The target, a lipoyl-binding domain-containing protein from Pediococcus: MKIDEVFKIMQRLEDYPYNEIDIEIEGLKLHVNKNGQKETDNVELDDDDVITSPMVGIIHINDNIQEGTTVTKGQVLGQIESMKLFNDLKAPQDGEIKKIHVEDGTGIQFGEPIFTITGAK

The starting design, an 85-residue minibinder: GDDRDIENYTIDIEDEDGDKFRLYLSIRYDEDDNELYIAFQIRPTGPNKPDLDFDFDDDDDTAEIESKFDKKNGYIIGYFKIDLN

Computed backbone of the complex, before any changes:
């Protein structure tokens, strides 16, 4: 399967206002779902407990971050390498790292859990 | 700050052999350079686990592609840049 043909199709769909599209081309069936295209994108998916990836990329976890680590709001926990850029992944609140769901240097998709933080105070 | 729009897509693919895959895309448009930047991940999703034998040869289009097969976890991850000029 030539994956670059799929990318060219997606480029053409960028201008389309649809959230779901079914495409069938010569035995290839595509069901496209446009995730995260909302006007009010202020809804936090992991309000207090779970920090997820906002994008496809490679997770890089800072060396000083492990289960049990105390973190403060705004502290950079790691970075997501995506599209040749590094995007900071920050603690949304004070707390303690309860669980790290992924291994450093692995690929992640959007919405994938990375950290669980036990609530602070 | 980081207000560049990133659009996320999930694409469920069924090929001619009936093998099923899920493609995750994160797409960013850079209006200064008129370029699309695409991060992608491909996973098998059917009852069988077919080989992820996709043709990613750097075919020297107007595009730049890099990819990596994670042998341990059985997925492809990479990026794709398209020059729209």
């Amino acid at each position: 399967m030539k994956i670059d043909e799929v990318f060219k199709i997606m480029q053409r769909l960028e201008d389309y206002p649809y959230n779901e599209i079914d495409i069938e081309i010569e035995g290839l069936k595509l069901h496209v779902n446009k995730n995260g295209q909302k006007e009010t994108d202020n809804v936090e998916l992991d309000d207090d407990d779970v920090i997820t990836s906002p994008m496809v990329g490679i997770i890089h976890i800072n060396d000083n971050i492990q289960e049990g680590t105390t973190v403060t709001k705004g502290q950079v926990l790691g970075q997501i390498e995506s599209m040749k850029l590094f995007n900071d992944l920050k603690a949304p609140q004070d707390g303690e790292i309860k669980k790290i769901h992924v291994e450093d240097g692995t690929g992640i998709q959007f919405g994938e859990p990375i950290f669980t933080i036990t609530g602070a105070k | 700050g980081d207000d560049r729009d990133i659009e996320n897509y999930t694409i469920d693919i069924e090929d001619e052999d009936g093998d099923k895959f899920r493609l995750y895309l994160s797409i960013r448009y850079d209006e200064d350079d008129n370029e699309l930047y695409i991060a992608f991940q491909i996973r098998p999703t059917g009852p069988n686990k077919p080989d992820l034998d996709f043709d990613f040869d750097d075919d020297d289009d107007t595009a730049e592609i890099e990819s990596k097969f994670d042998k341990k976890n059985g997925y492809i991850i990479g990026y794709f840049k398209i020059d729209l000029n």

The site has three parts. The target's strand around K29 to N35 pairs, backbone to backbone, with the binder's first strand. The target's N-terminal helix presents I3, F7 and M10 to hydrophobic binder side chains. A further surface, including target M55, V56, M83, K84 and G107 to F110, meets residues from several binder strands.

All structures and outcomes here are computed predictions, not measurements. Each variant is compared with the reference, the best design so far.

## Position 73

Changing N to R at position 73 has a predicted consequence for complex formation: a loss. The loop asparagine has no stable contact, whereas arginine forms a salt bridge with target E103 and rests against T106. Elsewhere, binder E7 loses its salt bridge to target K34, and binder I6 and I13 lose packing, which may outweigh the gain.

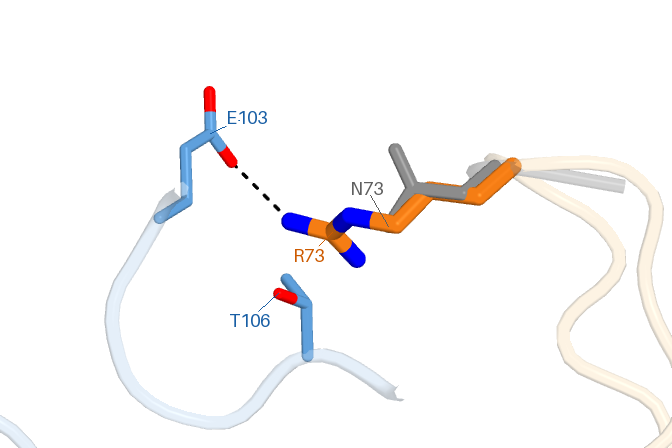
N to R at position 73 near target E103 and T106, with the old binder laid onto the new pose (old side chain gray, new orange, target blue). Dashes in these pictures mark polar contacts in a single prediction; the discussion ignores those that don't recur across predictions.

## Positions 6 and 40

Carrying I to G at position 6 and F to L at position 40, the binder is expected to attach less firmly. In the reference, I6 lies against target M55 and M83, and F40 against target F7. The variant cannot be placed reliably. Both mutations remove hydrophobic surface, and glycine also favors strands poorly, so either could be responsible.

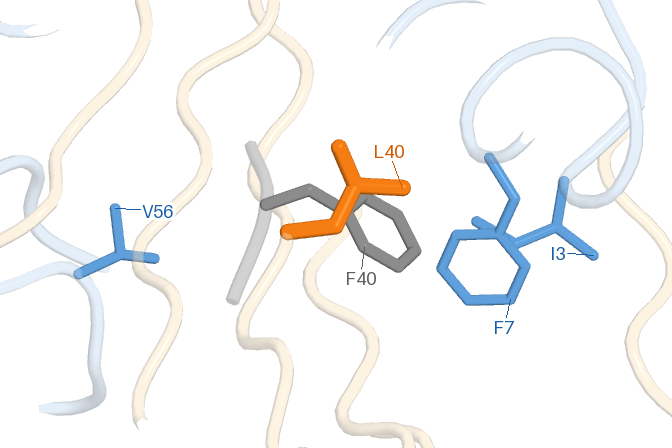
F to L at position 40, with target I3, F7 and V56.

## Position 79

With Y to W at position 79, predicted binding is probably no different from the reference. Tyrosine leans on target K84, while the larger indole spreads over I58 and E81 to M83. Binder E7 and I82 lose contacts, perhaps offsetting the broader footprint, and tyrosine stays.

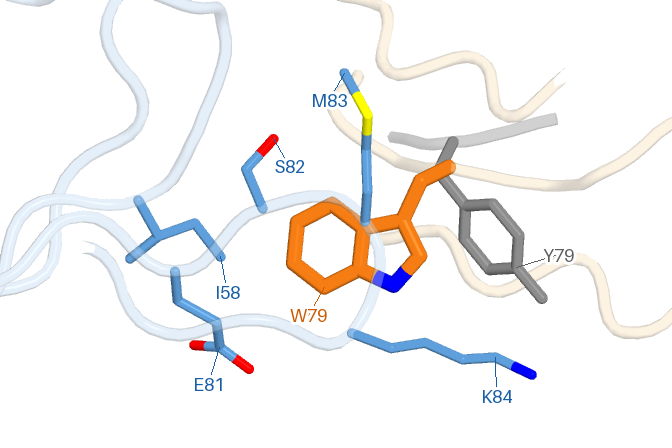
Y to W at position 79, with target I58 and E81 to K84.

## Position 55

The mutation D to L at position 55 destabilizes the modelled complex. This loop aspartate only grazes target M1, K2 and I3, yet the leucine variant has no dependable pose. Such faint contacts do not explain the loss.

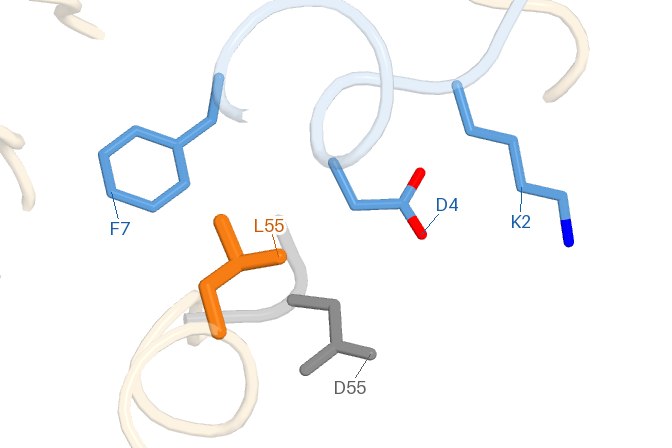
D to L at position 55, with target K2, D4 and F7.

## Positions 37, 57 and 82

Next come Y to D at position 37, D to T at position 57 and I to S at position 82, and the result is a tighter predicted binder. Aspartate still lies against target M83, as tyrosine did, and T57 brushes target K2 where there was no steady contact. Serine replaces packing against target Q11 with a hydrogen bond, a natural match for an amide. No single mutation can be credited, and all three enter the reference.

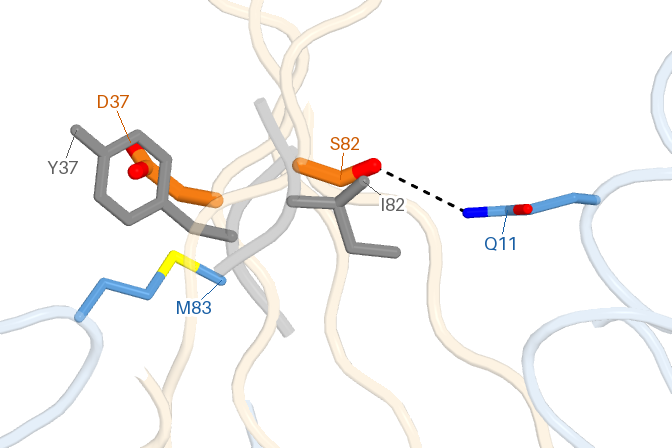
Y to D at position 37 and I to S at position 82, with target Q11 and M83.

## Positions 23, 28 and 56

For L to A at position 23, R to M at position 28 and F to Y at position 56, the predicted effect on complex formation is negligible. Alanine trades light contact with target I3, V6 and F7 for light contact with M10. Residue 28 moves from target M83 to M55 and L85, and tyrosine keeps the ring against target I3 while adding F7. Binder E66 loses its salt bridge to target K84. The reference is unchanged.

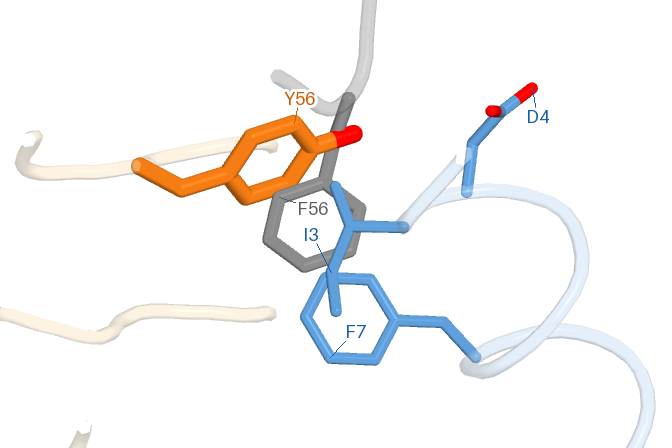
F to Y at position 56, with target I3, D4 and F7, the old binder laid onto the new pose.

## Positions 8, 16 and 60

With N to L at position 8, E to L at position 16 and D to Q at position 60, the binder should hold the target less firmly in the model. Leucine 8 preserves strand pairing and packing on target F110, but loses asparagine's hydrogen bond to the backbone of target P54. Leucine 16 stays against target G27 without the former backbone hydrogen bond, and residue 60 has no steady contact in either form. The missing hydrogen bonds are plausible causes.

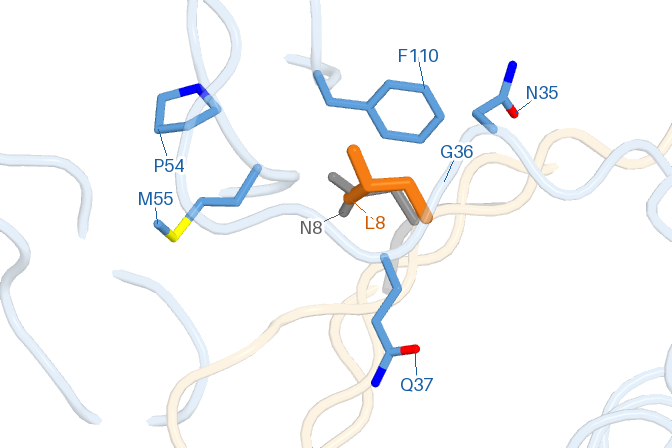
N to L at position 8, with target N35 to Q37, P54, M55 and F110.

## Positions 13 and 60

Carrying I to R at position 13 and D to F at position 60, the binder is predicted to be far weaker. Isoleucine sits among target M1, V6 and L30. Arginine keeps M1 and reaches L28 and the carboxylate of E5, but gives up V6 and L30, and binder E14 loses its backbone pairing with target K29. F60 gains packing on target F7, K8 and Q11. A charge in the hydrophobic seam is the likelier culprit, although it is not tested alone.

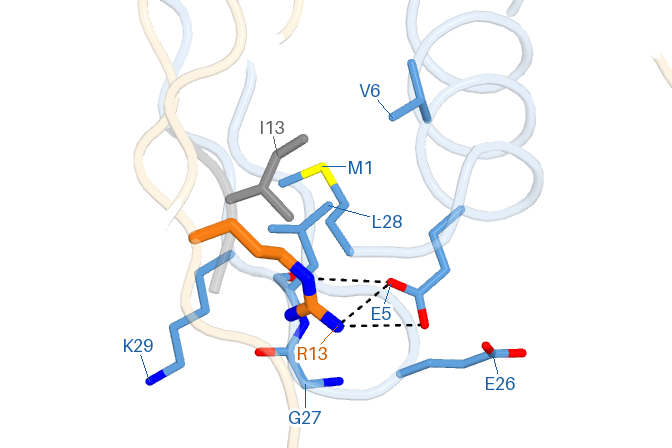
I to R at position 13, with target M1, E5, V6 and E26 to K29.

## Position 2

Changing D to Y at position 2 leaves the computed stability of the complex about the same. Aspartate has no lasting contact, while tyrosine settles on target P54 and M55. Packing from this terminal loop seems to add little, and it is not retained.

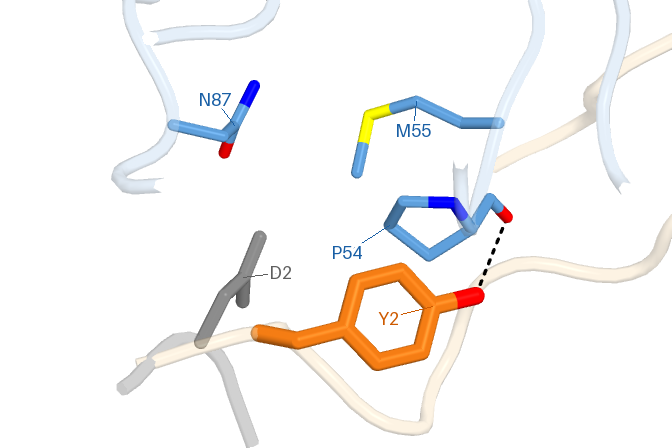
D to Y at position 2, with target P54, M55 and N87.

## Positions 24, 28 and 66

Combining Y to W at position 24, R to K at position 28 and E to W at position 66 gives a binder predicted to be about as tight as the reference. W24 extends the contact with target Q109 to F110, and lysine meets target M83 as arginine did. W66 gives up the salt bridge to target K84 and only skims I58. The changes may offset one another, and none is kept.

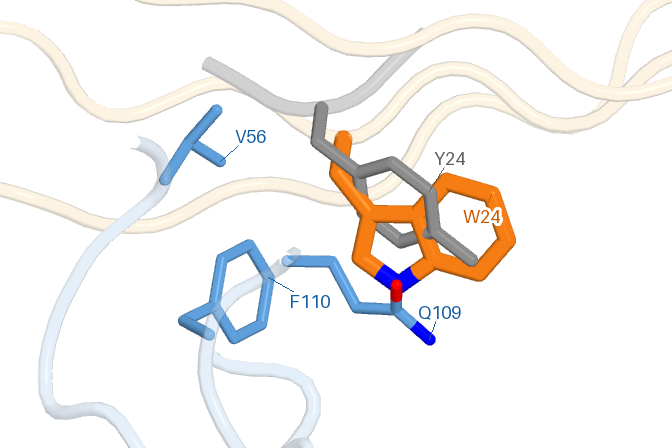
Y to W at position 24, with target V56, Q109 and F110.

## Positions 16 and 27

Together, E to Q at position 16 and I to T at position 27 make no clear difference to predicted complex formation. Glutamine stays beside target G27, exchanging the backbone hydrogen bond there for one to the backbone of E26. Residue 27 hardly reaches target M83 in either form. The reference stands.

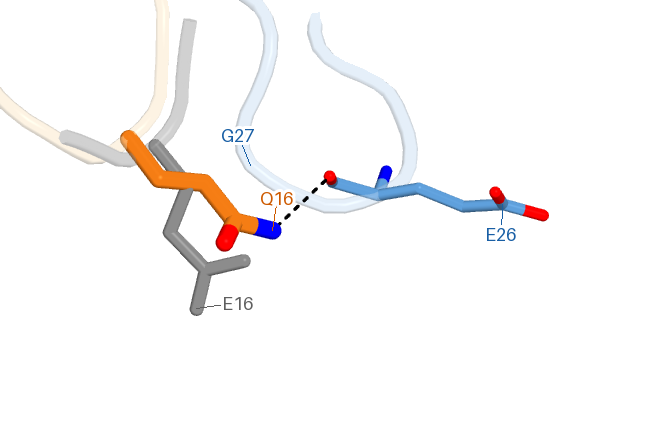
E to Q at position 16, with target E26 and G27.

## Positions 56 and 66

Carrying F to H at position 56 and E to S at position 66, the binder is expected to attach much less firmly. No trustworthy pose emerges. In the reference, F56 covers target I3 and E66 pairs with target K84. Earlier variants lose that salt bridge without a net penalty, so suspicion falls on histidine, which is smaller and more polar than phenylalanine or tyrosine.

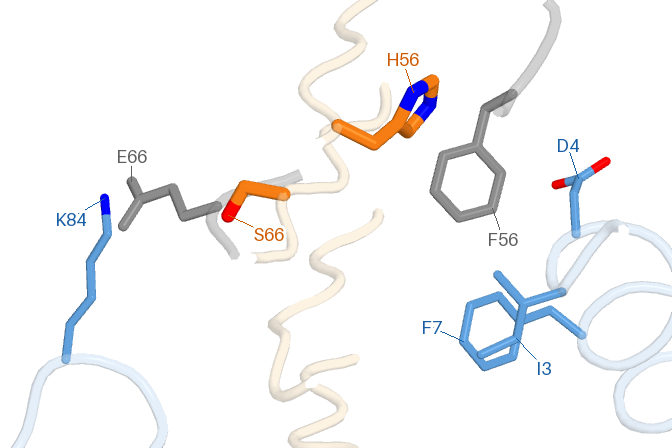
F to H at position 56 and E to S at position 66, laid onto the earlier design's pose, with target I3, D4, F7 and K84.

## Positions 3 and 53

With D to N at position 3 and D to E at position 53, the binder is probably no stronger or weaker in the model. Neither loop aspartate holds a steady contact, nor does N3, and E53 only brushes target M1. These conservative peripheral mutations are left behind.

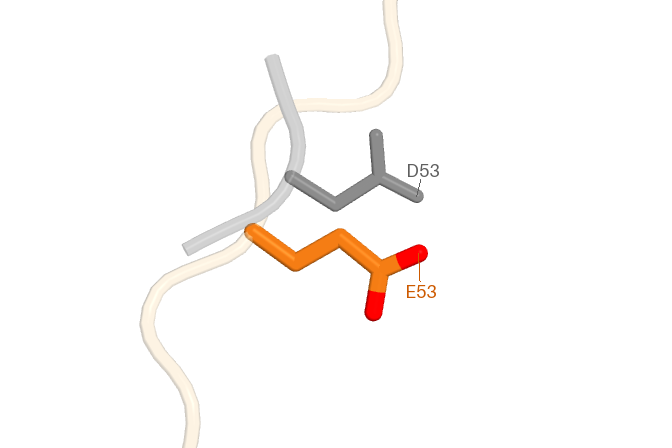
D to E at position 53, with no target residue close enough to draw.

## Positions 53 and 79

Pairing D to E at position 53 with Y to R at position 79 leaves the predicted complex essentially as stable. Residue 53 stays clear of the target. Arginine swaps tyrosine's packing on target M83 and K84 for a salt bridge with E81, while binder E66 loses its own to K84. Position 79 appears tolerant of quite different chemistry, and the reference holds.

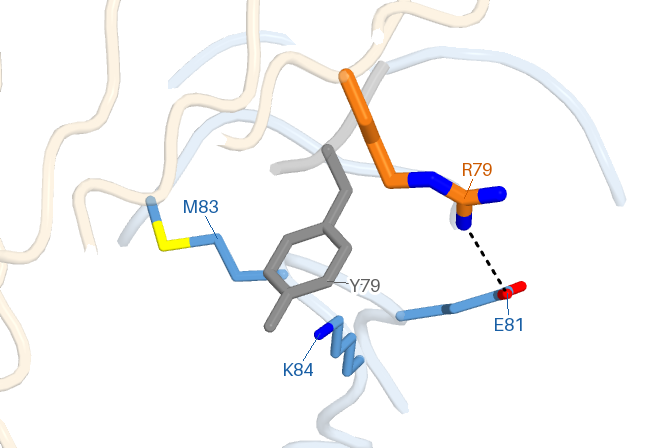
Y to R at position 79, with target E81, M83 and K84.

## Position 41

Here the mutation is Q to L at position 41, and the resulting binder is predicted to be tighter. Glutamine, in the third strand, makes only glancing contact with target V56, G107 and I108. Leucine packs against G107 and I108, and a nonpolar side chain plausibly fits this patch without the cost of burying an amide. Binder Y24 also reaches target F110, and binder D59 pairs with target K2. This becomes the reference.

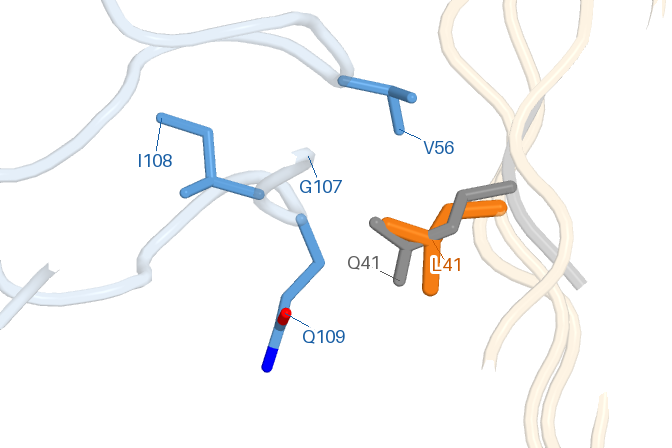
Q to L at position 41, with target V56 and G107 to Q109.

## Positions 14, 27 and 37

The predicted consequence of E to L at position 14, I to V at position 27 and D to Y at position 37 is a loss in complex formation. Leucine keeps the pairing and packing with target K29 but removes a favorable opposite charge. Valine loses faint contacts with target E14 and M83, and the restored tyrosine lies on M83 as aspartate did. Binder L41 slips off target G107, and the D59 salt bridge disappears. The causes cannot be separated.

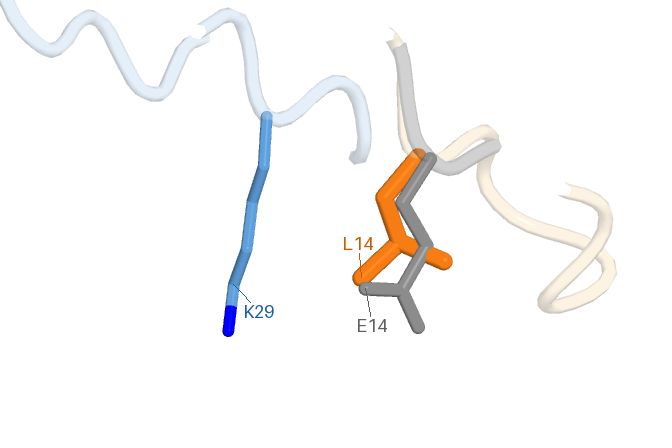
E to L at position 14, with target K29.

## Positions 5 and 55

With D to V at position 5 and D to V at position 55, the binder is predicted to attach more firmly. V5 packs on target Q37, where aspartate had no steady partner. Binder R4 and I6 now form backbone hydrogen bonds with target T40 and K38, and R4 adds a salt bridge to target D41. Valine favors strands, so V5 may be what extends the pairing. V55 loses a faint contact with target K2 and makes no stable new one, leaving its role uncertain. Both enter the reference.

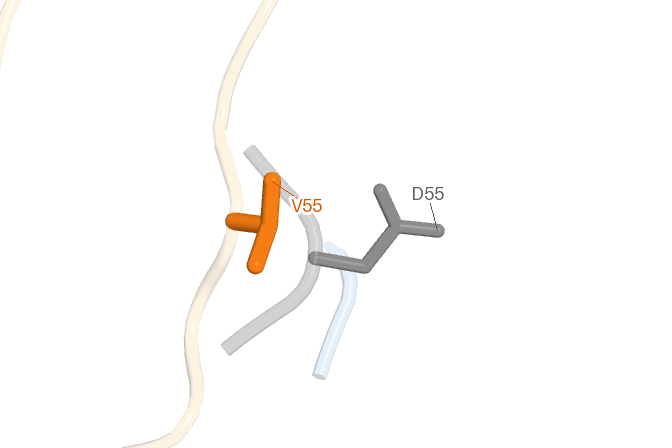
D to V at position 55, the old binder laid onto the new pose, with no target residue close enough to draw.

## Position 23

Changing L to M at position 23 leaves the modelled complex about equally stable. Leucine contacts target F7, and the longer, flexible methionine also reaches I3 and V6. The wider contact brings no evident benefit, so leucine stays.

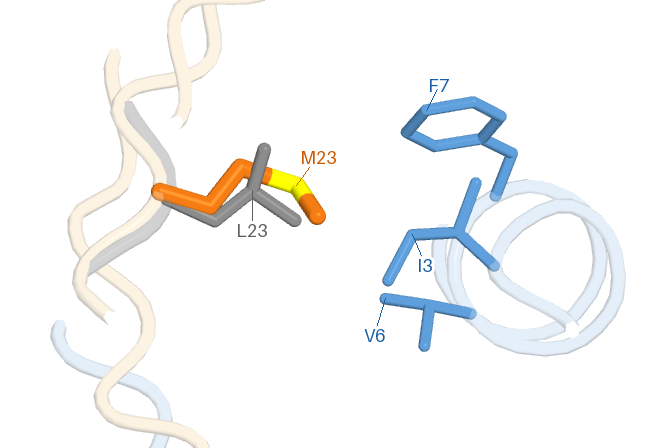
L to M at position 23, with target I3, V6 and F7.

## The resulting design

The best design carries V5, D37, L41, V55, T57 and S82. It has a confidently modelled interface and is predicted to bind far better than the start.

Its sequence: GDDRVIENYTIDIEDEDGDKFRLYLSIRYDEDDNELDIAFLIRPTGPNKPDLDFVFTDDDDTAEIESKFDKKNGYIIGYFKSDLN

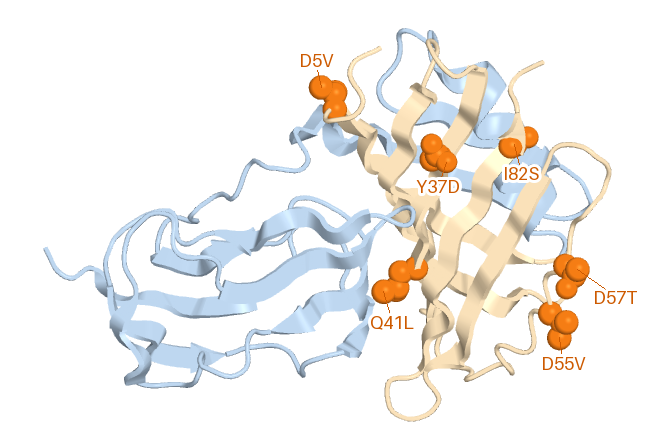
The whole final complex, target pale blue and binder pale orange, with side chains that differ from the start as orange spheres.

## What this target wants

The predictions favor a long paired strand, with binder residues 4 to 14 running along target K29 to T40. That strand does well with valine at 5, isoleucine at 6, 11 and 13, and an asparagine at 8 that can hydrogen bond to the backbone of target P54.

Against the target's helix, they favor hydrophobic side chains: L25, F40 and F80 at target F7, and phenylalanine or tyrosine at 56 beside target I3. Leucine at 41, against target G107 and I108, is the only gain isolated to a single mutation. Aspartate at 37 and serine at 82 belong to a favorable combination, while positions 2, 23 and 79 tolerate change without clear reward.

The predictions argue against arginine at 73 and leucine at 55. From combined mutations, they also caution against a charge at 13, histidine at 56, smaller side chains at 6 and 40, and leucines at 8, 14 and 16. Extra salt bridges or broader packing often bring no predicted gain, especially when existing contacts are lost in exchange.